Biochemist: The target is a bacterial HTH hxlR-type domain-containing protein: MTRGDLLDPACPTRRLLDRIGTKWVSMIVKLLAESAGELRFAELRRAARGISQKMLAQTLHGLERDGLVARRVEPSVPPAVHYSLTELGRSLVAPLNVVREWAEANMAAIDSARTHYDQR

The starting binder is a nanobody, numbered sequentially along its chain: QVQLVESGGGLVQAGGSLRLSCAASGRTFSIEIMGWFRRAPGKEREFVATIRWRKGTTFYTDSVKGRFTISRDHAKNTVSLQMNSLRPEDTAVYYCAAQDEDNEDLSEALFEYWGQGTRVTVSA

Predicted starting complex, target first:
Amino acid sequence: MTRGDLLDPACPTRRLLDRIGTKWVSMIVKLLAESAGELRFAELRRAARGISQKMLAQTLHGLERDGLVARRVEPSVPPAVHYSLTELGRSLVAPLNVVREWAEANMAAIDSARTHYDQR
Amino acid sequence: QVQLVESGGGLVQAGGSLRLSCAASGRTFSIEIMGWFRRAPGKEREFVATIRWRKGTTFYTDSVKGRFTISRDHAKNTVSLQMNSLRPEDTAVYYCAAQDEDNEDLSEALFEYWGQGTRVTVSA
Repeated sequence: MTRGDLLDPACPTRRLLDRIGTKWVSMIVKLLAESAGELRFAELRRAARGISQKMLAQTLHGLERDGLVARRVEPSVPPAVHYSLTELGRSLVAPLNVVREWAEANMAAIDSARTHYDQR
Repeated sequence: QVQLVESGGGLVQAGGSLRLSCAASGRTFSIEIMGWFRRAPGKEREFVATIRWRKGTTFYTDSVKGRFTISRDHAKNTVSLQMNSLRPEDTAVYYCAAQDEDNEDLSEALFEYWGQGTRVTVSA
């Protein structure tokens, strides 16, 4: 049986943490979790203010490749693409919320520390 | 920034042909999809045709299939729309549009760059 060893450079968990540890993943997962159903690409872009089309596409592609997001192409004219969380993707919501809540609660302290560092 | 400039519009009798052209300038290296939308008098703008810049794959709205052909010229950074067998219902302002991601979603909202439009009038 093989367990991930985060301190091993070859550990695949390191790569997963890199892929899911961005603010864009946290924002997209939150948006999809709060939706009653699927969201269109344009809806996600509009709601995730500041994300480029390229960055959103890369983020959604990575989430789909990891089995966290499902992508459905509606064969309309013109074609429409819809995104939703898979069951595995939903399981990521709570961990991400914990990290986000910690960050929000501690921003003042972190900003203060950064100011002191930069004023040395 | 990408700038798009349409040309080739005009007045034509039903059954006739027109060729629209759209020249792209500026940061054109980022363009992945170009296409045409149109707005008929009193109606909302609608999808007409797209072409994927690199692959050349095309997509057309049902009402123009077999009559309109979209093509691209990489050397000139242009996209063209050959419109044959024109009908009065093809009367519209035609807009060139582009986006910088190769999305399967072709909705109007994803097109970031737009021309000012060229008018096509098809008389009965």

Structural biologist: Every structure and effect here comes from a computed prediction of the interface, not from measurement.

Biochemist: The first round makes N103L and L110V in CDR3. N103 grazes target F41, while L110 rests against target F41, A42 and Q53, with a backbone hydrogen bond to Q53. The pair would impair predicted recognition. True?

Structural biologist: Not true; predicted recognition improves, and this becomes the working design. L103 packs against F41, V110 only brushes its neighbours, and binder E112 gains a hydrogen bond to Q53. Covering the aromatic ring may help, but neither substitution is tested alone.

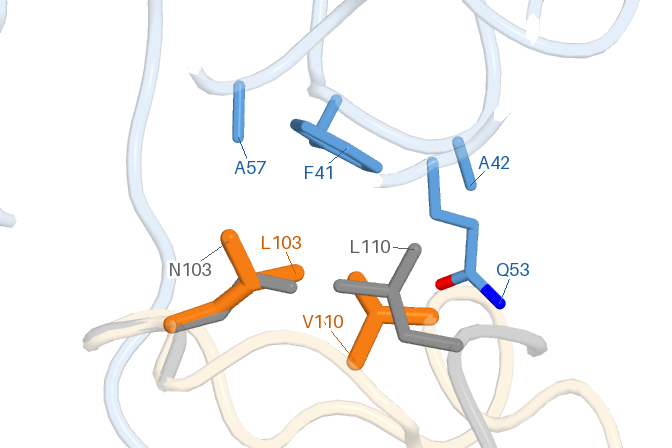
N103L and L110V, with old side chains gray and new ones orange, beside target F41, A42, Q53 and A57 in blue. The close-ups each come from a single predicted structure, whose polar contacts are dashed; some don't hold up in repeat predictions, and the text doesn't count them.

Biochemist: In CDR3, E104 forms a salt bridge with target R71, and L106 lies against target P79, their backbones hydrogen-bonded. True or false: E104L with L106M weakens predicted binding.

Structural biologist: True, it is predicted to weaken, so both are dropped. M106 keeps the leucine's contacts and adds target P78, but L104 only skims R71 and its surroundings. Losing the charge pair is the likely cost.

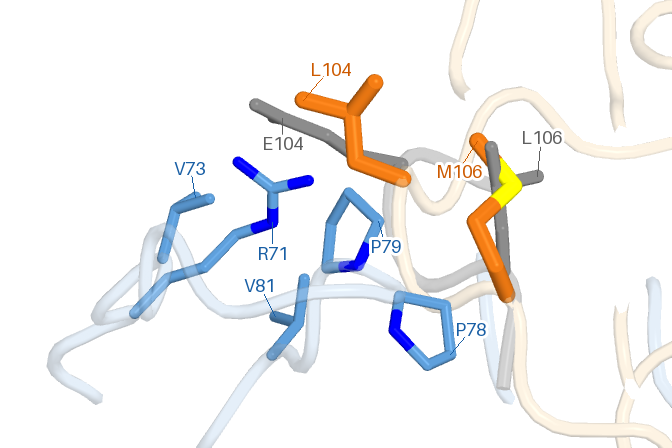
E104L and L106M beside target R71, V73, P78, P79 and V81.

Biochemist: Next come E101D and L106F. E101, in CDR3, touches target Q53, K54 and A57, and L106 sits on target P79. Is this variant predicted to bind more tightly than the working design?

Structural biologist: No; predicted binding is far weaker, and neither is kept. The variant cannot be placed reliably on the target, so contacts cannot say which substitution is responsible.

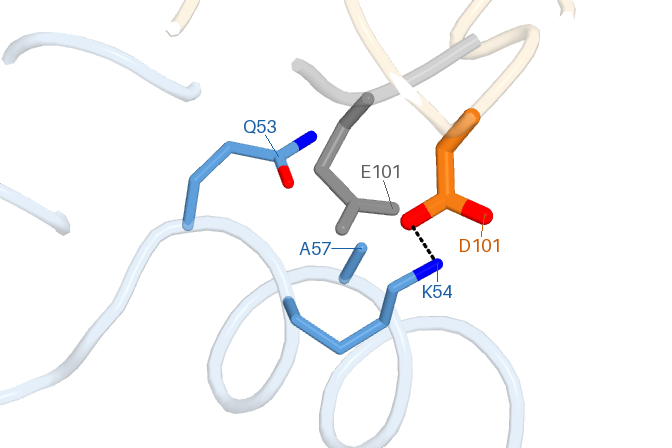
E101D near target Q53, K54 and A57.

Biochemist: E101V alone replaces that same glutamate against target Q53, K54 and A57. It would impair modelled recognition. True?

Structural biologist: Not true; modelled recognition improves, and V101 joins the working design. Valine packs against Q53 and K54 and adds no new partner. A compact nonpolar group may suit this helix surface better than a carboxylate, which is costly to shield from water.

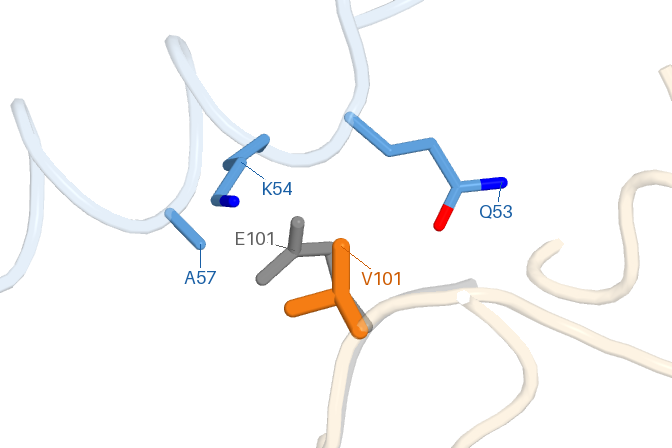
E101V beside target Q53, K54 and A57.

Biochemist: I33, in CDR1, has no lasting target contact. V110 now sits against target F41, its backbone bonded to target Q53. True or false: I33V with V110I makes a weaker predicted binder.

Structural biologist: True, predicted binding falls, and both are discarded. V33 still has no steady partner, while I110 keeps the valine's contacts and adds target A42. Other contacts appear nearby too, so the interface doesn't explain the decline.

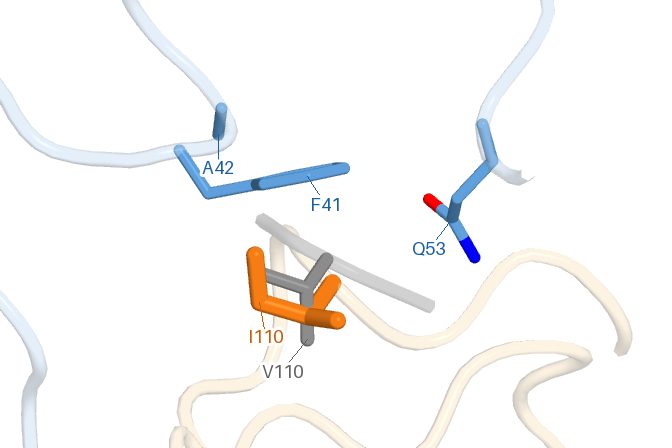
V110I with target F41, A42 and Q53.

Biochemist: R52, in CDR2, has no steady target partner. D105, in CDR3, forms a salt bridge with target R40, packs against target A80 and V81, and hydrogen-bonds to the V81 backbone. Do R52Y and D105E tighten predicted binding?

Structural biologist: No, predicted binding is essentially unchanged, and the working design stands. Y52 finds no partner either, and E105 reproduces the aspartate's contacts, though binder S107 and E112 lose hydrogen bonds to target R40 and Q53, respectively. The longer acid seems tolerable here.

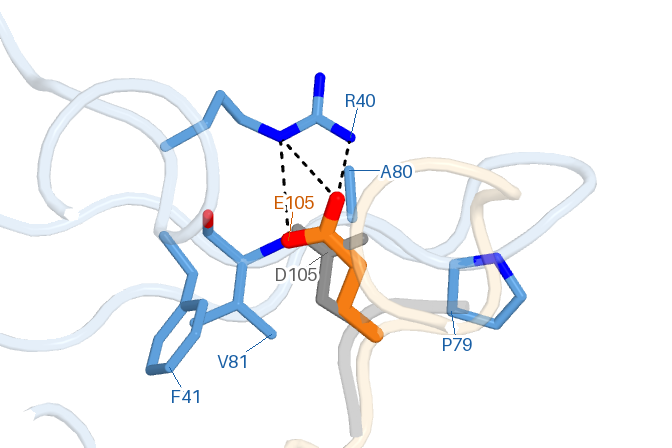
D105E among target R40, A80 and V81.

Biochemist: Q99G removes a CDR3 side chain that only grazes target Q53. That would impair predicted recognition. True?

Structural biologist: True, predicted recognition suffers greatly, so Q99 stays. Glycine makes no steady contact, and binder F59 loses target V77, although binder D100 gains hydrogen bonds to target Q53 and K54. Glutamine may support the loop's shape, which flexible glycine would loosen.

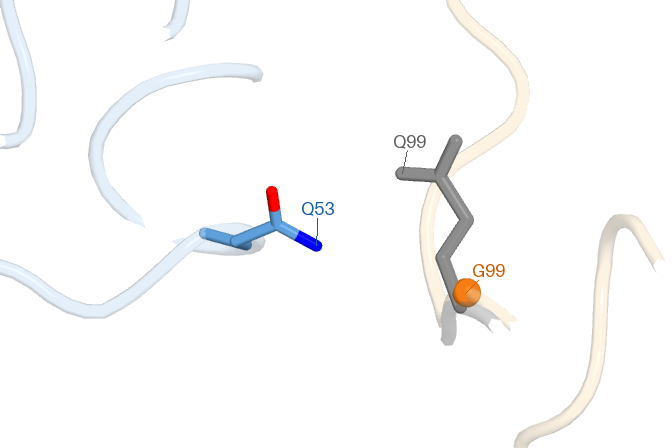
Q99G beside target Q53.

Biochemist: V101 rests on target Q53 and K54, and L103 on target F41. True or false: V101W with L103W weakens computed binding.

Structural biologist: True, computed binding is far weaker, and both are rejected. No dependable bound arrangement emerges. Two bulky indole rings so close together may crowd the loop off the target.

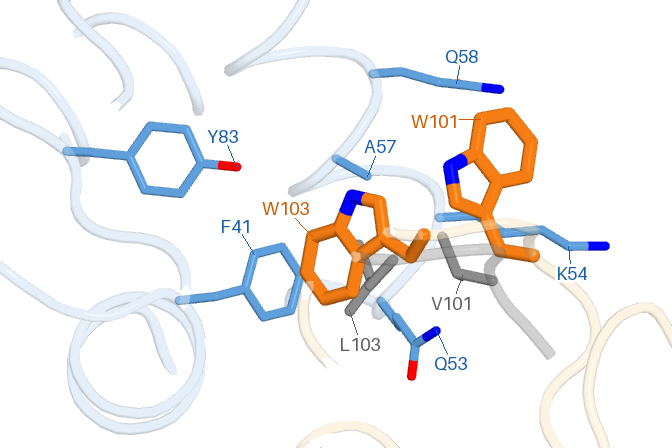
V101W and L103W near target F41, Q53, K54 and A57.

Biochemist: Now V101W comes with A109V in CDR3. V101 contacts target Q53 and K54, and A109 just reaches target A42. Is tighter binding expected?

Structural biologist: No; expected binding is far weaker, so neither carries forward. W101 lies against target K54, A57 and Q58, and V109 against A42, but binder E112 loses its salt bridge to target R45 and its hydrogen bond to Q53. The added bulk plausibly displaces those polar contacts.

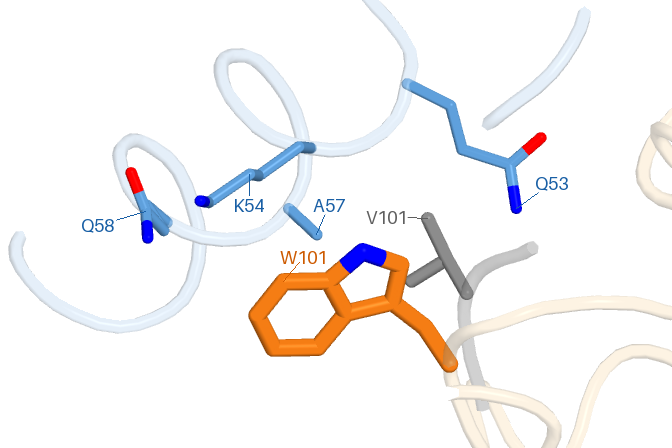
V101W with target Q53, K54, A57 and Q58.

Biochemist: V101I and L103N replace the valine on target Q53 and K54 and the leucine on target F41. They would impair predicted recognition. True?

Structural biologist: Not true; predicted recognition holds steady, and the working design stays as it is. I101 adds target F41 and A57 to the valine's contacts, while N103 only brushes F41. A gain at one position may offset a loss at the other.

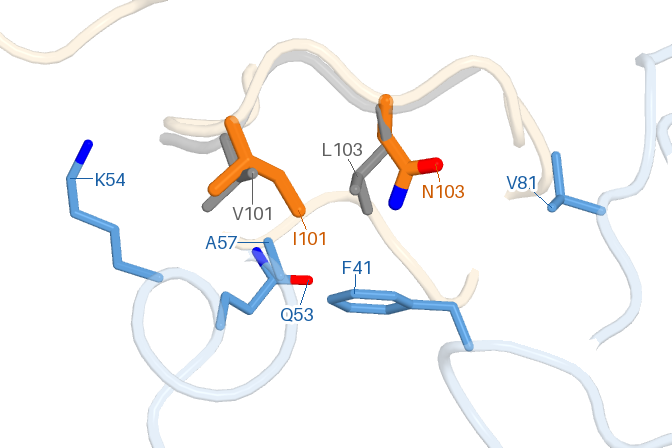
V101I and L103N beside target F41, Q53, K54 and A57.

Biochemist: D105 pairs with target R40, nestles against target A80 and V81, and bonds to the V81 backbone. True or false: D105V makes a weaker predicted binder.

Structural biologist: True, it is predicted to be far weaker, and D105 stays. No trustworthy complex emerges. Valine can neither pair with arginine nor accept a hydrogen bond through its side chain, so an anchor is probably lost.

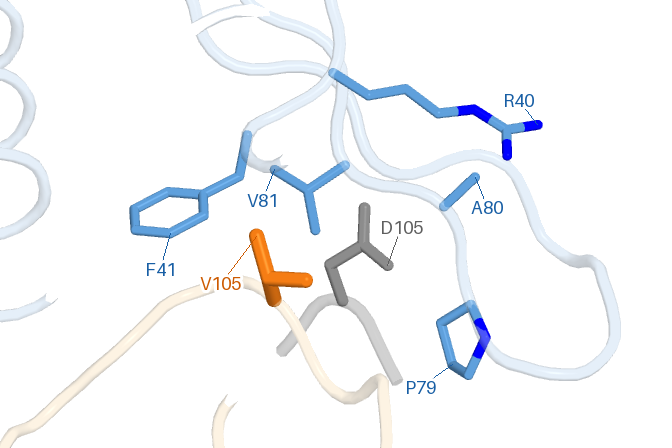
D105V near target R40, A80 and V81.

Biochemist: F59, in CDR2, lies against target V77 and P79, while D105 holds target R40, A80 and V81. Does F59L with D105F bind more tightly in the predictions?

Structural biologist: No; predicted binding is far weaker, and both are dropped. The binder's placement is uncertain. Losing the carboxylate could be enough, as D105V suggests, so the effect of F59L remains unknown.

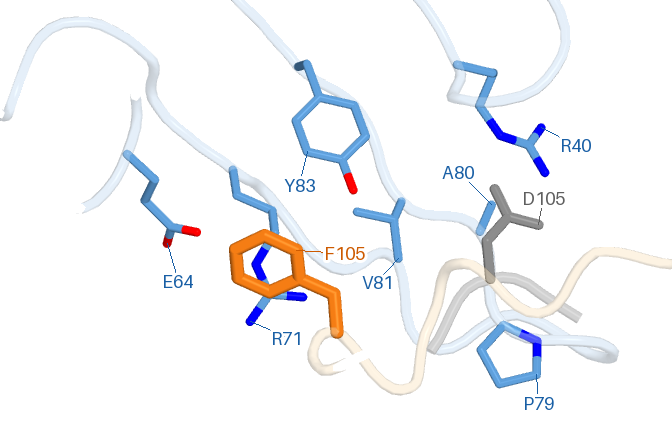
D105F, laid onto the earlier design's pose, near target R40, R71, A80 and V81.

Biochemist: In CDR3, D100 lightly touches target Q53, and L103 covers target F41. D100Y with L103Q would impair modelled recognition. True?

Structural biologist: Not true; modelled recognition improves, and both enter the working design. Y100 hydrogen-bonds through its backbone to target Q53 and K54, and Q103 still packs against F41. Binder E32, in CDR1, gains a salt bridge with K54, while binder V101 trades K54 for target A57, and binder E112 swaps its Q53 hydrogen bond for packing. The loop may settle better along the helix, though neither substitution can be credited alone.

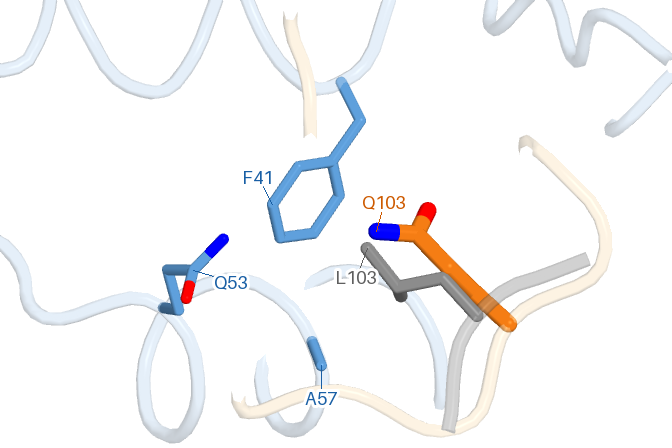
L103Q with target F41, Q53 and A57.

Biochemist: A109 makes only glancing contact with target A42. True or false: A109Y weakens predicted binding.

Structural biologist: True, predicted binding weakens, so alanine stays. Tyrosine also barely reaches A42, gaining no packing for its size. The contacts offer no clear cause for the loss.

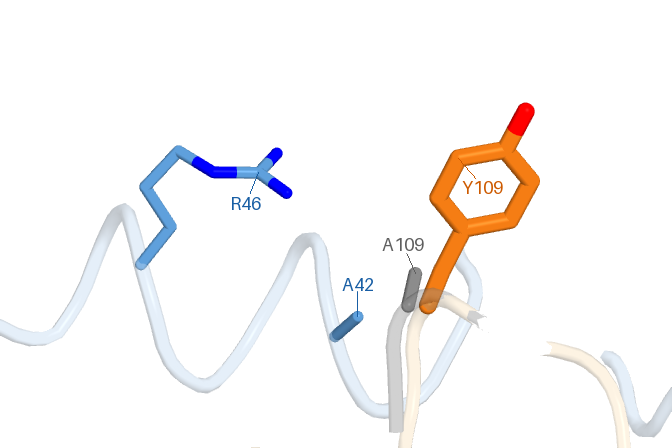
A109Y near target A42 and R46.

Biochemist: F59 rests on target V77 and P79, and V101 now on target Q53 and A57. Do F59V and V101Y tighten computed binding?

Structural biologist: No; computed binding is far weaker, and neither is kept. V59 merely skims P79, and Y101 retains only A57. Binder E32 loses its bridge to target K54, and binder Y100 its bond to Q53. Lost packing at 59 and excess bulk at 101 could both contribute.

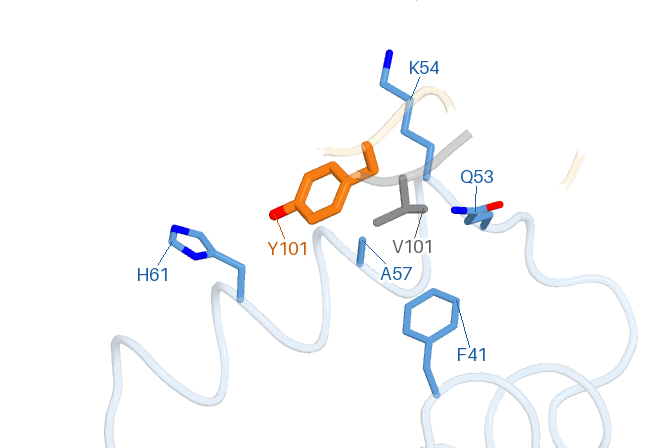
V101Y beside target F41, Q53, K54, A57 and H61.

Biochemist: E104P replaces the glutamate paired with target R71. It would impair predicted recognition. True?

Structural biologist: True, predicted recognition is severely impaired, so E104 remains. Proline packs against target V81 but gives up the salt bridge, and binder E32 and Y100 again lose their respective bonds to target K54 and Q53. Beyond removing the charge, as E104L does, proline's rigid ring probably distorts the loop.

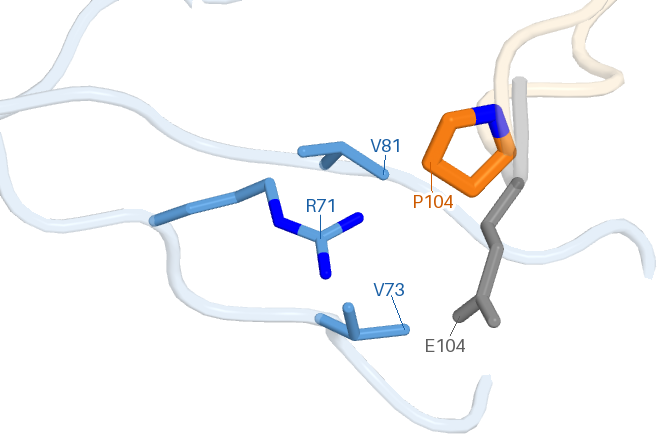
E104P with target R71, V73 and V81.

Biochemist: Q99 brushes target Q53, and D105 engages target R40, A80 and V81. True or false: Q99D with D105E makes a weaker predicted binder.

Structural biologist: True, predicted binding is far weaker, and both are discarded. There is no reliable complex to inspect. Since D105E is tolerated alongside R52Y, and Q99G is damaging alone, suspicion falls on Q99D, though this round doesn't isolate it.

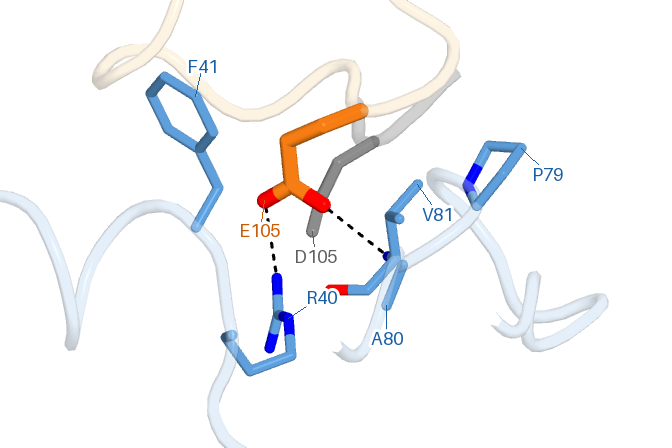
D105E near target R40, F41, P79, A80 and V81.

Biochemist: D105M puts methionine in place of the aspartate that bridges to target R40 and bonds to the backbone of target V81. Is binding predicted to tighten?

Structural biologist: No; predicted binding is far weaker, and aspartate is retained. Again the binder finds no convincing placement. Even a flexible nonpolar side chain fails here, which points to a need for the carboxylate.

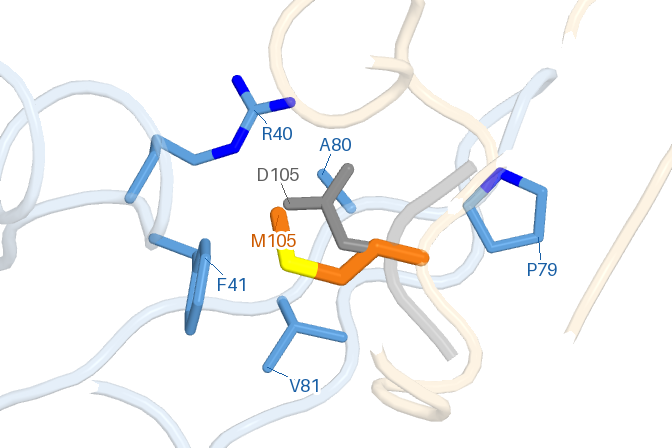
D105M beside target R40, A80 and V81.

Biochemist: Which design ranks highest overall?

Structural biologist: The one carrying D100Y, E101V, N103Q and L110V. Its predicted binding is far better than the starting design's, with moderate confidence in the modelled interface. Its sequence is: QVQLVESGGGLVQAGGSLRLSCAASGRTFSIEIMGWFRRAPGKEREFVATIRWRKGTTFYTDSVKGRFTISRDHAKNTVSLQMNSLRPEDTAVYYCAAQYVDQEDLSEAVFEYWGQGTRVTVSA

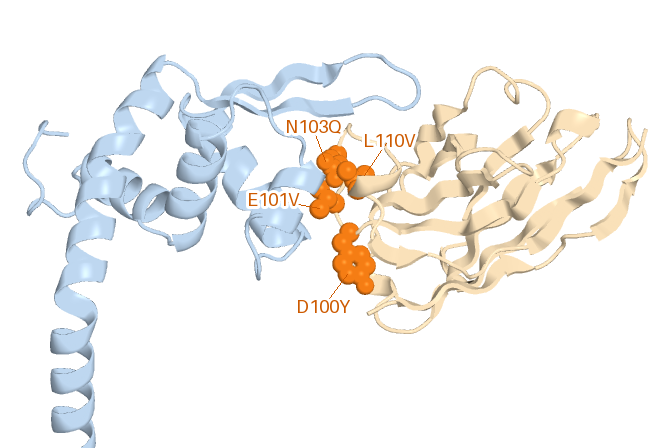
The whole final complex, with the target pale blue, the binder pale orange and side chains that differ from the start as orange spheres.

Biochemist: What does this target want from a binder?

Structural biologist: The predictions favor a CDR3 that presents acids to the target's arginines: binder D105 to R40, E104 to R71 and E112 to R45. The evidence is strongest at 105, where glutamate can be tolerated but every nonpolar replacement fares far worse. Binder E32 adds a bridge to target K54, though neither it nor E112 is varied.

Around those charges, the predictions favor close packing with modest bulk. The best design sets a compact, branched valine at 101 against the target helix, glutamine at 103 and valine at 110 against target F41, and the backbone of Y100 against target Q53 and K54. Binder F47, F59 and L106 supply hydrophobic cover for the target loop from V77 to P79.

They also favor keeping binder Q99 and a small residue at 109, although both hardly touch the target. The changes to avoid are removing the acid at 104 or 105, placing proline at 104 and, judging from paired substitutions only, putting a large aromatic at 101 or shrinking F59.